Designing an antibody against a bacterial DUF2283 protein

The target is a bacterial DUF2283 domain-containing protein: MNDKVRILLSSDSDYEKLVAEIYYEDKFIGLLNQDDGLDCMKIEFPDQNVQENLVLRKVDLAIFEKALKEAKRKISTVSVA

The starting antibody Fv, with each chain numbered sequentially, is: VH: EVQLVQSGAEVKKPGSSVKVSCKASGGSISKYDISWVRQAPGQGLEWMGVIIRSLGTADYAQKFQGRVTITADESTSTAYMELSSLRSEDTAVYYCARFAQSYIRDPGSYWGQGTLVTVSS VL: NFMLTQPHSVSESPGKTVTISCTRSSGDDYIYYFQWYQQRPGSAPTTVIYRNNFRQSGVPDRFSGSIDSSSNSASLTISGLKTEDEADYYCQSTEDITFYTVFGGGTKLTVL

This is the structural model for those sequences.
């Protein structure tokens, strides 16, 4: 299968509000959280302790820009409350 | 480590309601989205709905919409599922569960022990 | 909404390897992942695999999960089969936006 950017909304217990997990080629590249509001979102990159076959630490810049736009759109659509 | 402990078996008459509880121990119920799943005798697993902690709202399977209510009480670390207008075909074991949802360090999925609800006249 | 399809039954001899499939119907606008549960008669389900390929704590490493995103499918593989593995196995998947959850119909594993 040819992988592309995938955004998963989830209830991560480390965060109060829904997060957007970002995957490329089935590997985790980052997590977008909104605990400080939709206008002050933050990205969390993969932890050093994670198994390396589960994460992708280098990503084409254009892919990452597309991924961030899609993640922001998706989390904003659900999180109006 | 979280454990989900459910209320005991119940026998109900048709047309009544049942409310099953699910208490989280070793953690807080407010950290989890709690799903309810039932299993009629000899049948498979059937998802009924979930309470989503970050939104404070519940979503239900269409089959149960209008008959099921899923809530949580953070002060007692307990989730509830209430099924109304009971029929004999609602006889089943009812489970609460926390399903792994996210992030690569997720602790996994956990099930309650189940609550048998028997609906008979 | 979507469906998950599993074979009704599979069987294999002790010491061998079995693979149980789970195929998601179309509905490709959402991200999903697969989980696997084991249920012995008279018992609550227990988790074997969560989030495609992670083993639940306490599950032997002879259990493994995999996915094939191109076919919208997942597999549970059990190597070195033991008679104690005889059980019903369910796959499960959840939609990310609605949190709507579906179980497969279950697969009865017989160890002969």
């Amino acid at each position: 299968m040819n992988d592309k950017v995938r955004i998963l909304l989830s209830s991560d217990s480390d965060y109060e509000k829904l997060v957007a997990e970002i995957y490329y080629e089935d590997k985790f590249i980052g997590l977008l959280n909104q605990d400080d509001g939709l206008d002050c979102m933050k990205i969390e990159f993969p932890d050093q302790n994670v198994q390396e076959n589960l994460v992708l630490r280098k990503v084409d810049l254009a892919i990452f820009e597309k991924a961030l736009k899609e993640a922001k759109r998706k989390i904003s659509t659900v999180s109006v409350a | 480590e979280v454990q989900l402990v459910q209320s005991g078996a119940e026998v109900k008459k048709p047309g009544s309601s049942v409310k099953v509880s699910c208490k989280a121990s070793g953690g807080s119920i407010s950290k989890y989205d709690i799903s309810w799943v039932r299993q009629a005798p000899g049948q498979g697993l059937e998802w009924m709905g979930v309470i989503i902690r970050s939104l404070g709202t519940a979503d239900y399977a269409q089959k149960f919409q209008g008959r099921v209510t899923i809530t949580a009480d953070e002060s007692t670390s307990t989730a509830y599922m209430e099924l109304s207008s009971l029929r004999s075909e609602d006889t089943a074991v009812y489970y609460c569960a926390r399903f792994a949802q996210s992030y690569i360090r997720d602790p996994g999925s956990y099930w309650g022990q189940g609550t048998l609800v028997t609906v008979s006249s | 909404n979507f469906m998950l399809t599993q074979p009704h039954s599979v069987s294999e001899s002790p010491g061998k390897t079995v693979t149980i499939s789970c195929t998601r119907s179309s509905g490709d606008d959402y991200i999903y992942y697969f989980q696997w549960y084991q249920q012995r008669p008279g018992s609550a389900p227990t988790t074997v695999i969560y989030r495609n390929n992670f083993r639940q704590s306490g599950v032997p490493d002879r259990f493994s999960g995999s996915i094939d995103s191109s076919s919208n499918s997942a597999s549970l593989t059990i190597s070195g089969l033991k008679t104690e593995d005889e059980a019903d196995y369910y796959c499960q998947s959840t939609e990310d936006i609605t949190f709507y959850t579906v179980f497969g119909g279950g697969t009865k594993l017989t160890v002969l």

All structures and binding effects here are computed predictions, not laboratory measurements.

The first variant is H:Y103L + L:D96N (H: and L: mark the antibody's heavy and light chains; target residues have no prefix). H:Tyr103 rests against Phe28 and Leu31 and hydrogen-bonds to Glu21 and Glu44, while L:Asp96 contacts Leu8 and Leu9 and forms a salt bridge with Lys74. The pair is predicted to impair binding. No reliable pose emerges to show why.

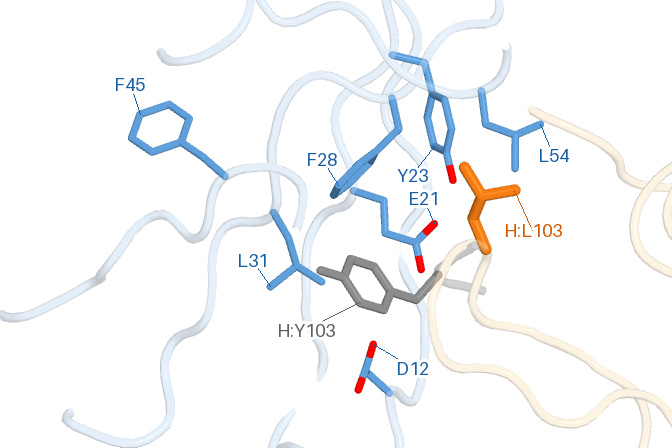
H:Y103L near Glu21, Phe28 and Leu31, with the old side chain gray, the new one orange and target residues blue. Here and below, any dashes link polar atoms that lie close in one sampled model; only those that persist from model to model count as bonds in the text.

Next comes H:K31E + H:I52A + H:S102T + H:I104M. H:Lys31 and H:Ile52 graze Ser13 and Ser11 respectively, H:Ser102 hydrogen-bonds to Glu21, and H:Ile104 lies against Phe28 and Val50. This set is predicted to be very damaging, and the antibody's placement is too uncertain to blame any one replacement.

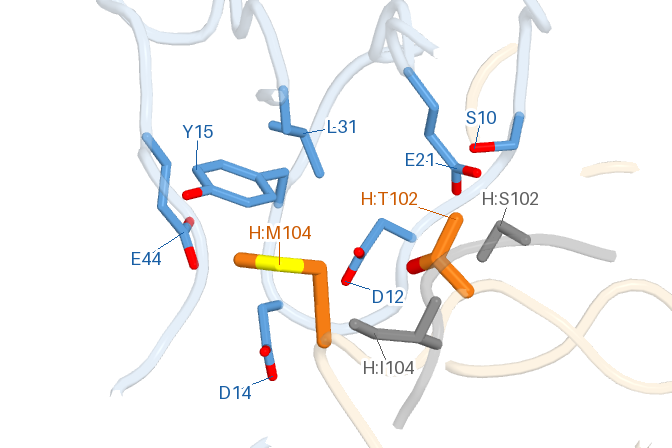
H:I104M + H:S102T, overlaid on the earlier pose near Asp12, Glu21 and Leu31.

H:Y103L + H:R105Y + L:I31L + L:D96N extends the first variant to H:Arg105, which forms salt bridges with Asp14 and Glu44, and L:Ile31, which touches Arg6 and Ile7. It is predicted to improve binding greatly and becomes the working design.

In a shifted pose, H:Leu103 meets Leu8 and Tyr23, keeping its backbone bond to Glu21. H:Tyr105 lies against Phe28 and bonds to the Asp47 backbone. L:Leu31 contacts Arg6, Leu8 and Tyr23 and pairs backbones with Ile7, while L:Asn96 holds the Leu9 backbone. The leucines probably suit the nonpolar face of these target strands. Since the first two replacements fared poorly by themselves, the gain seems to need H:R105Y, L:I31L or both.

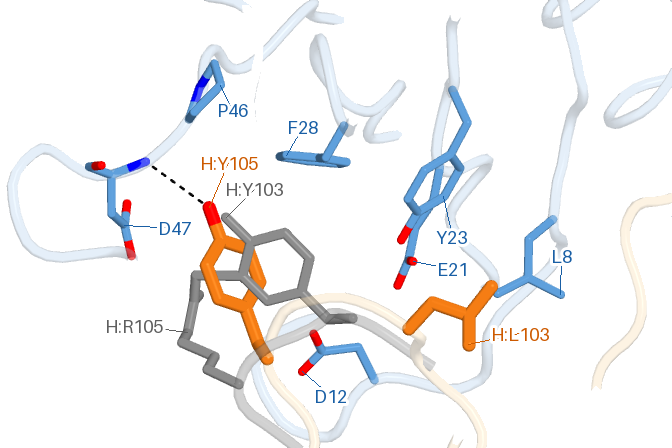
H:Y103L + H:R105Y near Leu8, Tyr23, Phe28 and Asp47, with the old binder overlaid on the new pose.

H:R53T + H:S54F + L:Y30K + L:Y32E alters CDR-H2 and CDR-L1. H:Arg53 bonds to the backbones of Ser11, Asp12 and Tyr15, and H:Ser54 touches Lys17. L:Tyr30 rests on Leu9 and Lys74, bonding to Arg6 and the Lys74 backbone, while L:Tyr32 brushes Arg6. Binding is predicted to be severely impaired. There is no dependable pose, but losing the side chains that grip the target's backbone is a plausible cause.

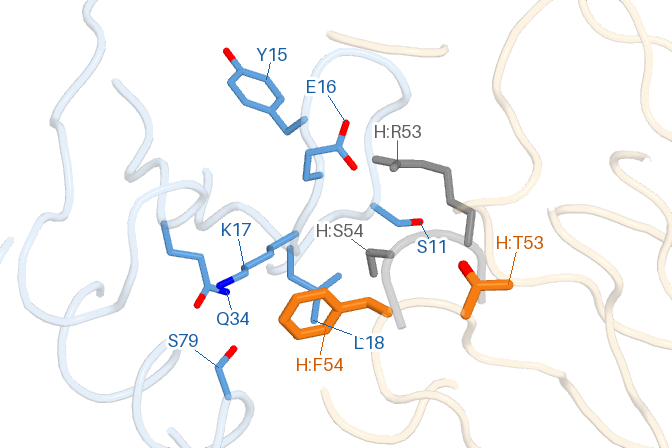
H:S54F + H:R53T beside Ser11, Tyr15 and Lys17.

In H:S54T + L:Y30F + L:Y33F + L:N96D, H:Ser54 and L:Tyr30 change alongside L:Tyr33, which touches Leu8, and L:Asn96, which holds Leu9. The combination is predicted to be highly damaging. H:Thr54 adds a bond to Ser11 and L:Asp96 pairs with Lys74, but L:Phe30 only skims Arg6 and L:Phe33 leaves Leu8. Phenylalanine lacks the hydroxyl that ties L:Tyr30 to the Lys74 backbone, which may loosen the loop.

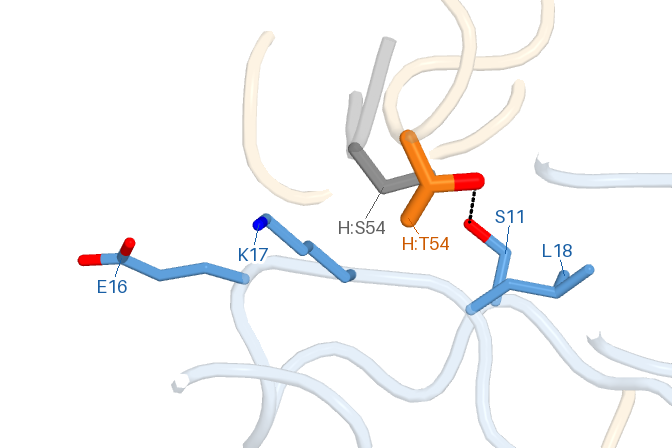
H:S54T among Ser11, Glu16, Lys17 and Leu18.

H:L103F + H:I104Y + L:D28L + L:N96K follows. H:Leu103 sits on Leu8 and Tyr23, and H:Ile104 on Phe28, Val50 and Leu54; L:Asp28 bonds through its backbone to Arg6, and L:Asn96 holds Leu9. These replacements are predicted to impair binding sharply, leaving no clear pose. The larger aromatic rings may crowd CDR-H3.

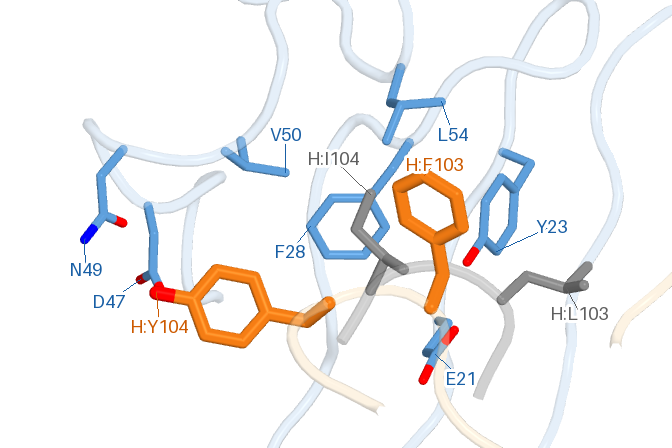
H:I104Y + H:L103F, overlaid on the earlier pose near Tyr23, Phe28 and Val50.

H:K31T + H:R53S + H:S54G + H:I104A shortens side chains that touch, respectively, Ser13, the backbone around Asp12, Lys17 and the Phe28 patch. The result is predicted to be very damaging. No trustworthy pose remains, perhaps because hydrogen bonding and nonpolar bulk are removed together.

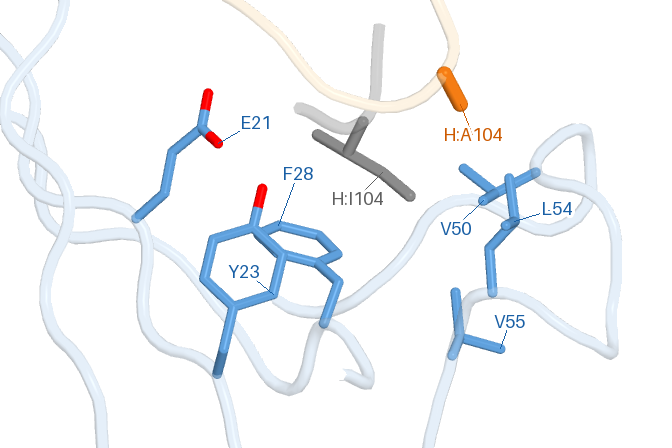
H:I104A facing Phe28, Val50 and Leu54.

Two tyrosines change in H:Y105W + L:Y30L: the heavy-chain one contacts Phe28 and Asp47, the light-chain one Arg6, Leu9 and Lys74. This is predicted to impair binding greatly. The pose moves, neither new residue keeps a stable contact, and CDR-H3 loses backbone bonds to Glu21 and Tyr23. Each tyrosine offers a ring for packing and a hydroxyl for bonding, a combination these replacements probably cannot mimic.

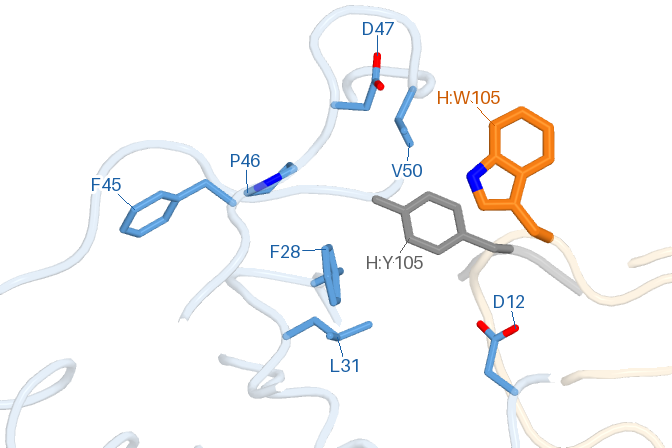
H:Y105W with Phe28, Pro46 and Asp47.

H:D33Y + L:L31I replaces H:Asp33, which bonds to Ser11, and L:Leu31, which lies along Arg6 to Leu8 and touches Tyr23. The prediction is strongly damaging, with the pose unresolved. A bulky ring may not fit beside Ser11, though the isoleucine could also contribute.

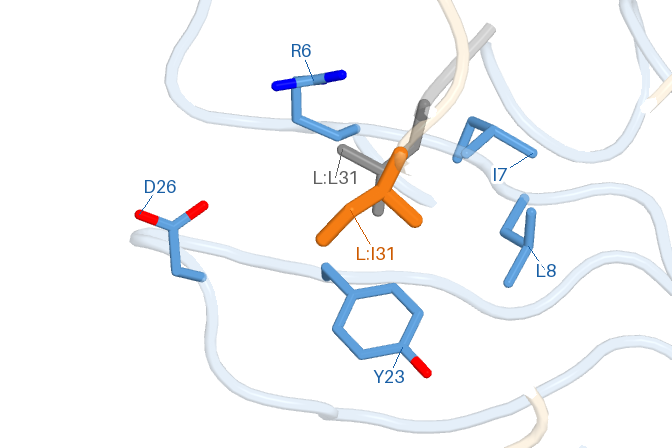
L:L31I near Arg6, Ile7, Leu8 and Tyr23.

With H:I104L + L:Y30F, the residues in question are H:Ile104 on the Phe28 patch and L:Tyr30 against Leu9 and Lys74. Binding is predicted to be heavily impaired. H:Leu104 still reaches Phe28, Val50 and Leu54, but L:Phe30 disengages, and H:Leu103 and H:Tyr105 lose contacts. The missing hydroxyl is again a suspect, as is the altered branching within CDR-H3.

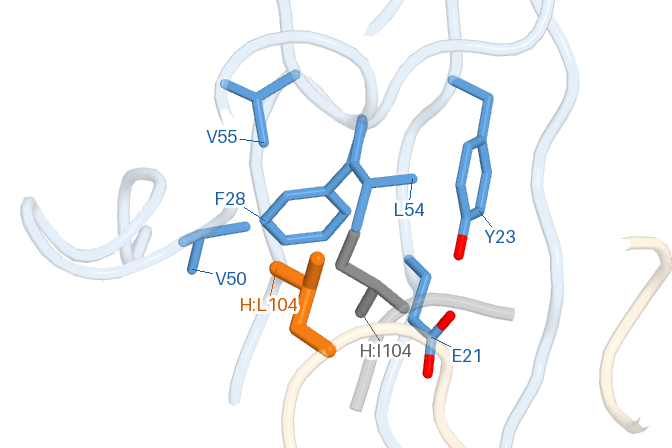
H:I104L beside Tyr23, Phe28, Val50 and Leu54.

H:S54K + L:D29Y changes the serine touching Lys17 and an aspartate whose backbone bonds to Lys74. It is predicted to be tolerated, with binding about unchanged, and is not carried forward. As the pose shifts, H:Lys54 stretches along Ser11, Glu16, Lys17 and Leu18 and bonds to the Asp12 and Tyr15 backbones. Meanwhile L:Tyr29 merely brushes Arg6, and L:Tyr30 gives up Leu9 and its bond to Lys74. Gains on one chain may offset losses on the other.

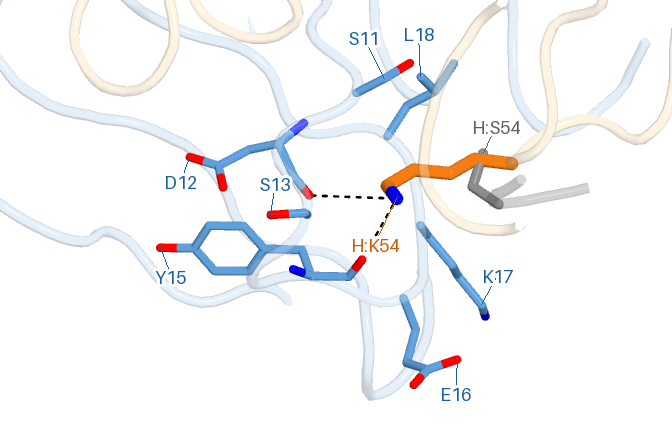
H:S54K among Ser11, Asp12, Tyr15 and Lys17.

H:S102N + H:L103F + H:Y105F + L:Y32R involves the H:Ser102 bond to Glu21, H:Leu103 on Leu8 and Tyr23, H:Tyr105 on Phe28 and Asp47, and the faint contact of L:Tyr32 with Arg6. It is predicted to be severely damaging. Without a settled pose, crowding near Glu21 and loss of the hydroxyl bond to Asp47 are only guesses.

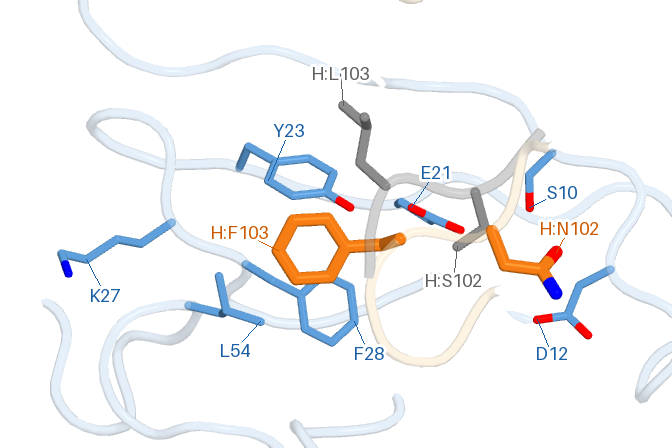
H:L103F + H:S102N, overlaid on the earlier pose near Glu21, Tyr23 and Phe28.

In H:D33T + H:P107D, the old aspartate bonds to Ser11, while the proline has no lasting target contact. The pair is predicted to be advantageous and joins the working design. H:Thr33 keeps the Ser11 bond and engages Asp12 through both side chain and backbone. H:Ser54 also gains bonds to Ser11, although H:Arg53 releases Asp12. Removing a negative charge near Asp12 plausibly relieves repulsion. H:Asp107 makes no stable contact, but could act indirectly.

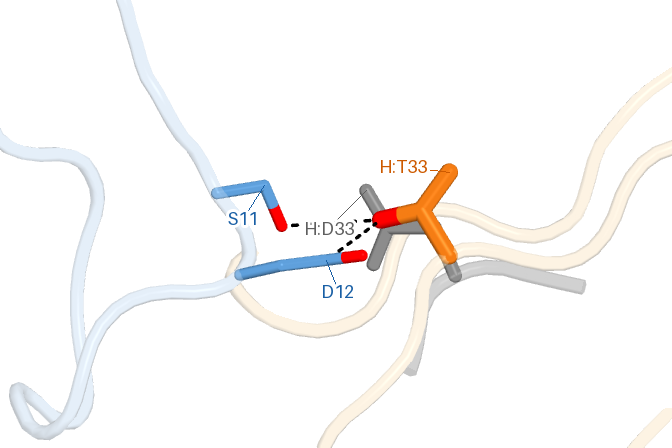
H:D33T beside Ser11 and Asp12.

The next variant is H:R98P + L:Y30P + L:Y33K + L:I97L. H:Arg98 now forms a salt bridge with Asp12, L:Tyr30 contacts Arg6, Leu9 and Lys74, L:Tyr33 touches Leu8, and L:Ile97 meets Val78. These changes are predicted to impair binding substantially. H:Pro98 and L:Lys33 lose touch, L:Pro30 reaches only Arg6, and L:Leu97 grazes Leu9 and Lys74. Besides removing those side chains, the prolines may distort their loops.

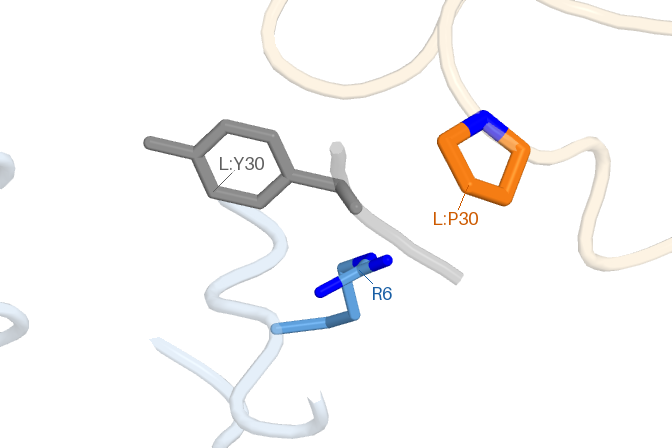
L:Y30P near Arg6, with the old binder overlaid on the new pose.

H:K31T + H:R53G + H:R98N + H:I104L stays within the heavy chain. H:Lys31 skims Asp12, H:Arg53 bonds to the Ser11, Tyr15 and Glu16 backbones, H:Arg98 pairs with Asp12, and H:Ile104 covers the Phe28 patch. The set is predicted to be very damaging. H:Thr31 picks up Ser11 and Ser13 and H:Leu104 keeps the patch, but H:Gly53 and H:Asn98 disengage, and H:Thr33 loses its bonds. A dismantled polar network around Asp12 is the likely reason.

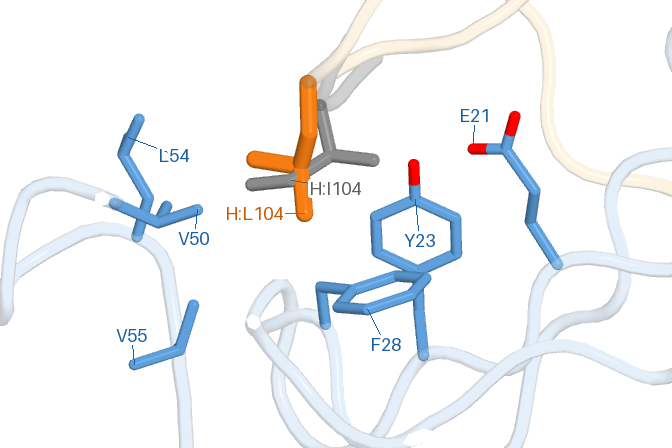
H:I104L with Phe28, Val50 and Leu54.

H:T33D + H:L103Y + H:Y105K + L:Y30F replaces H:Thr33 at Ser11 and Asp12, H:Leu103 at Leu8 and Tyr23, H:Tyr105 at Phe28, Leu31 and Asp47, and L:Tyr30 at Leu9 and Lys74. Predicted binding is greatly impaired. In an altered pose, H:Asp33 bonds only to Ser11, H:Tyr103 trades Leu8 for Leu54, H:Lys105 pairs with Asp14, and L:Phe30 hardly reaches Arg6. Like the original arginine, H:Lys105 may draw CDR-H3 toward Asp14 and away from Phe28.

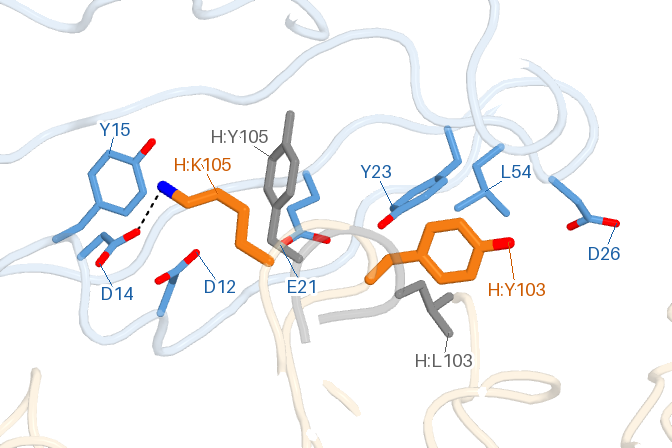
H:Y105K + H:L103Y near Asp14, Tyr23 and Leu54.

H:T33E + L:Y30R + L:L31I + L:Y33F changes the threonine at Ser11 and Asp12 along with CDR-L1 residues lining the strand from Arg6 to Leu9. It is predicted to be highly damaging. H:Glu33 bonds only to Ser11, L:Arg30 touches only Arg6, and L:Ile31 comes away, though L:Phe33 retains Leu8. An acid near Asp12 and a looser hold on the strand could both contribute.

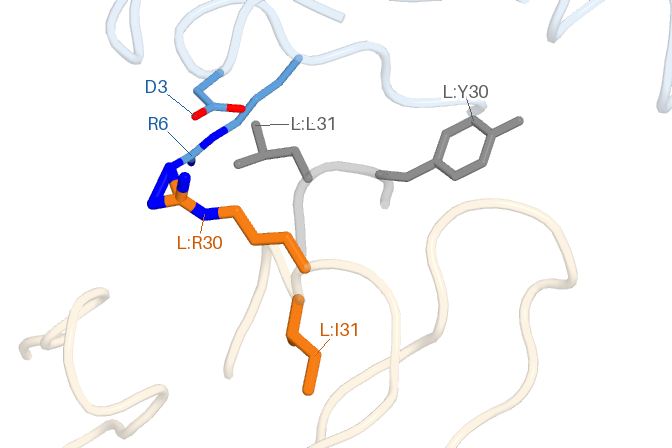
L:Y30R + L:L31I near Asp3 and Arg6, with the old binder overlaid on the new pose.

In H:K31H + H:Y32K + H:R98N + L:L31I, H:Lys31 and H:Tyr32 start out brushing Asp12, H:Arg98 pairs with it, and L:Leu31 lies along Arg6 to Leu8. The variant is predicted to impair binding severely. H:His31 and H:Asn98 make no stable contact, H:Lys32 only skims Ser11 to Ser13, and H:Thr33 loses its bonds. Here L:Ile31 preserves the strand contacts, so the trouble probably lies around Asp12.

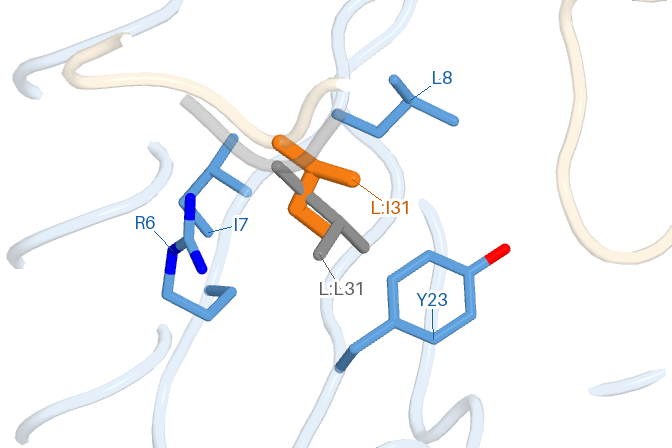
L:L31I alongside Arg6, Ile7, Leu8 and Tyr23.

The best design overall carries H:D33T + H:Y103L + H:R105Y + H:P107D + L:I31L + L:D96N. It is predicted to bind far better than the start, with moderate confidence in the modelled interface.

Its sequence is: VH: EVQLVQSGAEVKKPGSSVKVSCKASGGSISKYTISWVRQAPGQGLEWMGVIIRSLGTADYAQKFQGRVTITADESTSTAYMELSSLRSEDTAVYYCARFAQSLIYDDGSYWGQGTLVTVSS VL: NFMLTQPHSVSESPGKTVTISCTRSSGDDYLYYFQWYQQRPGSAPTTVIYRNNFRQSGVPDRFSGSIDSSSNSASLTISGLKTEDEADYYCQSTENITFYTVFGGGTKLTVL

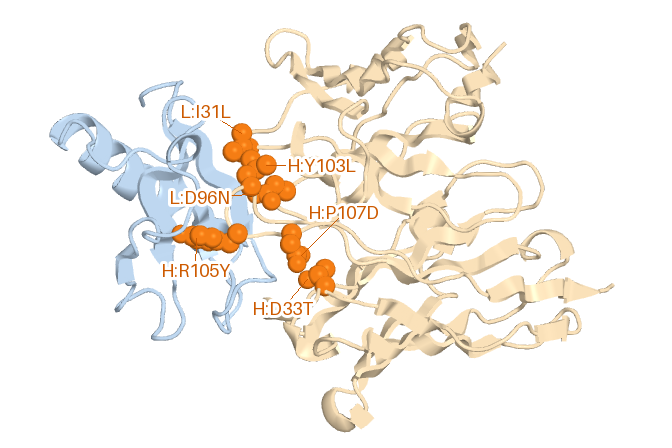
The whole final complex, with the target pale blue, the antibody pale orange and side chains that differ from the start as orange spheres.

At the target's loop from Ser11 to Leu18, the predictions favor polar partners: a small, neutral H:Thr33 for Ser11 and Asp12, a positive H:Arg98 for Asp12, and H:Arg53 to reach the backbone. Across Leu8, Tyr23, Phe28, Val50 and Leu54, they favor aliphatic H:Leu103, H:Ile104 and L:Leu31, flanked by H:Ser102 bonding to Glu21 and H:Tyr105 spanning Phe28 and Asp47. At Leu9 and Lys74, they favor the ring and hydroxyl of L:Tyr30, with L:Asn96 holding the Leu9 backbone.

Because the replacements always come in groups, single-position preferences remain inferences. With that caution, the predictions argue against an acidic or bulky residue at H:33, aromatics at H:103 or H:104, a positive charge at H:105, and giving up H:Arg53, H:Arg98 or L:Tyr30, even when that tyrosine's replacement is as similar as phenylalanine.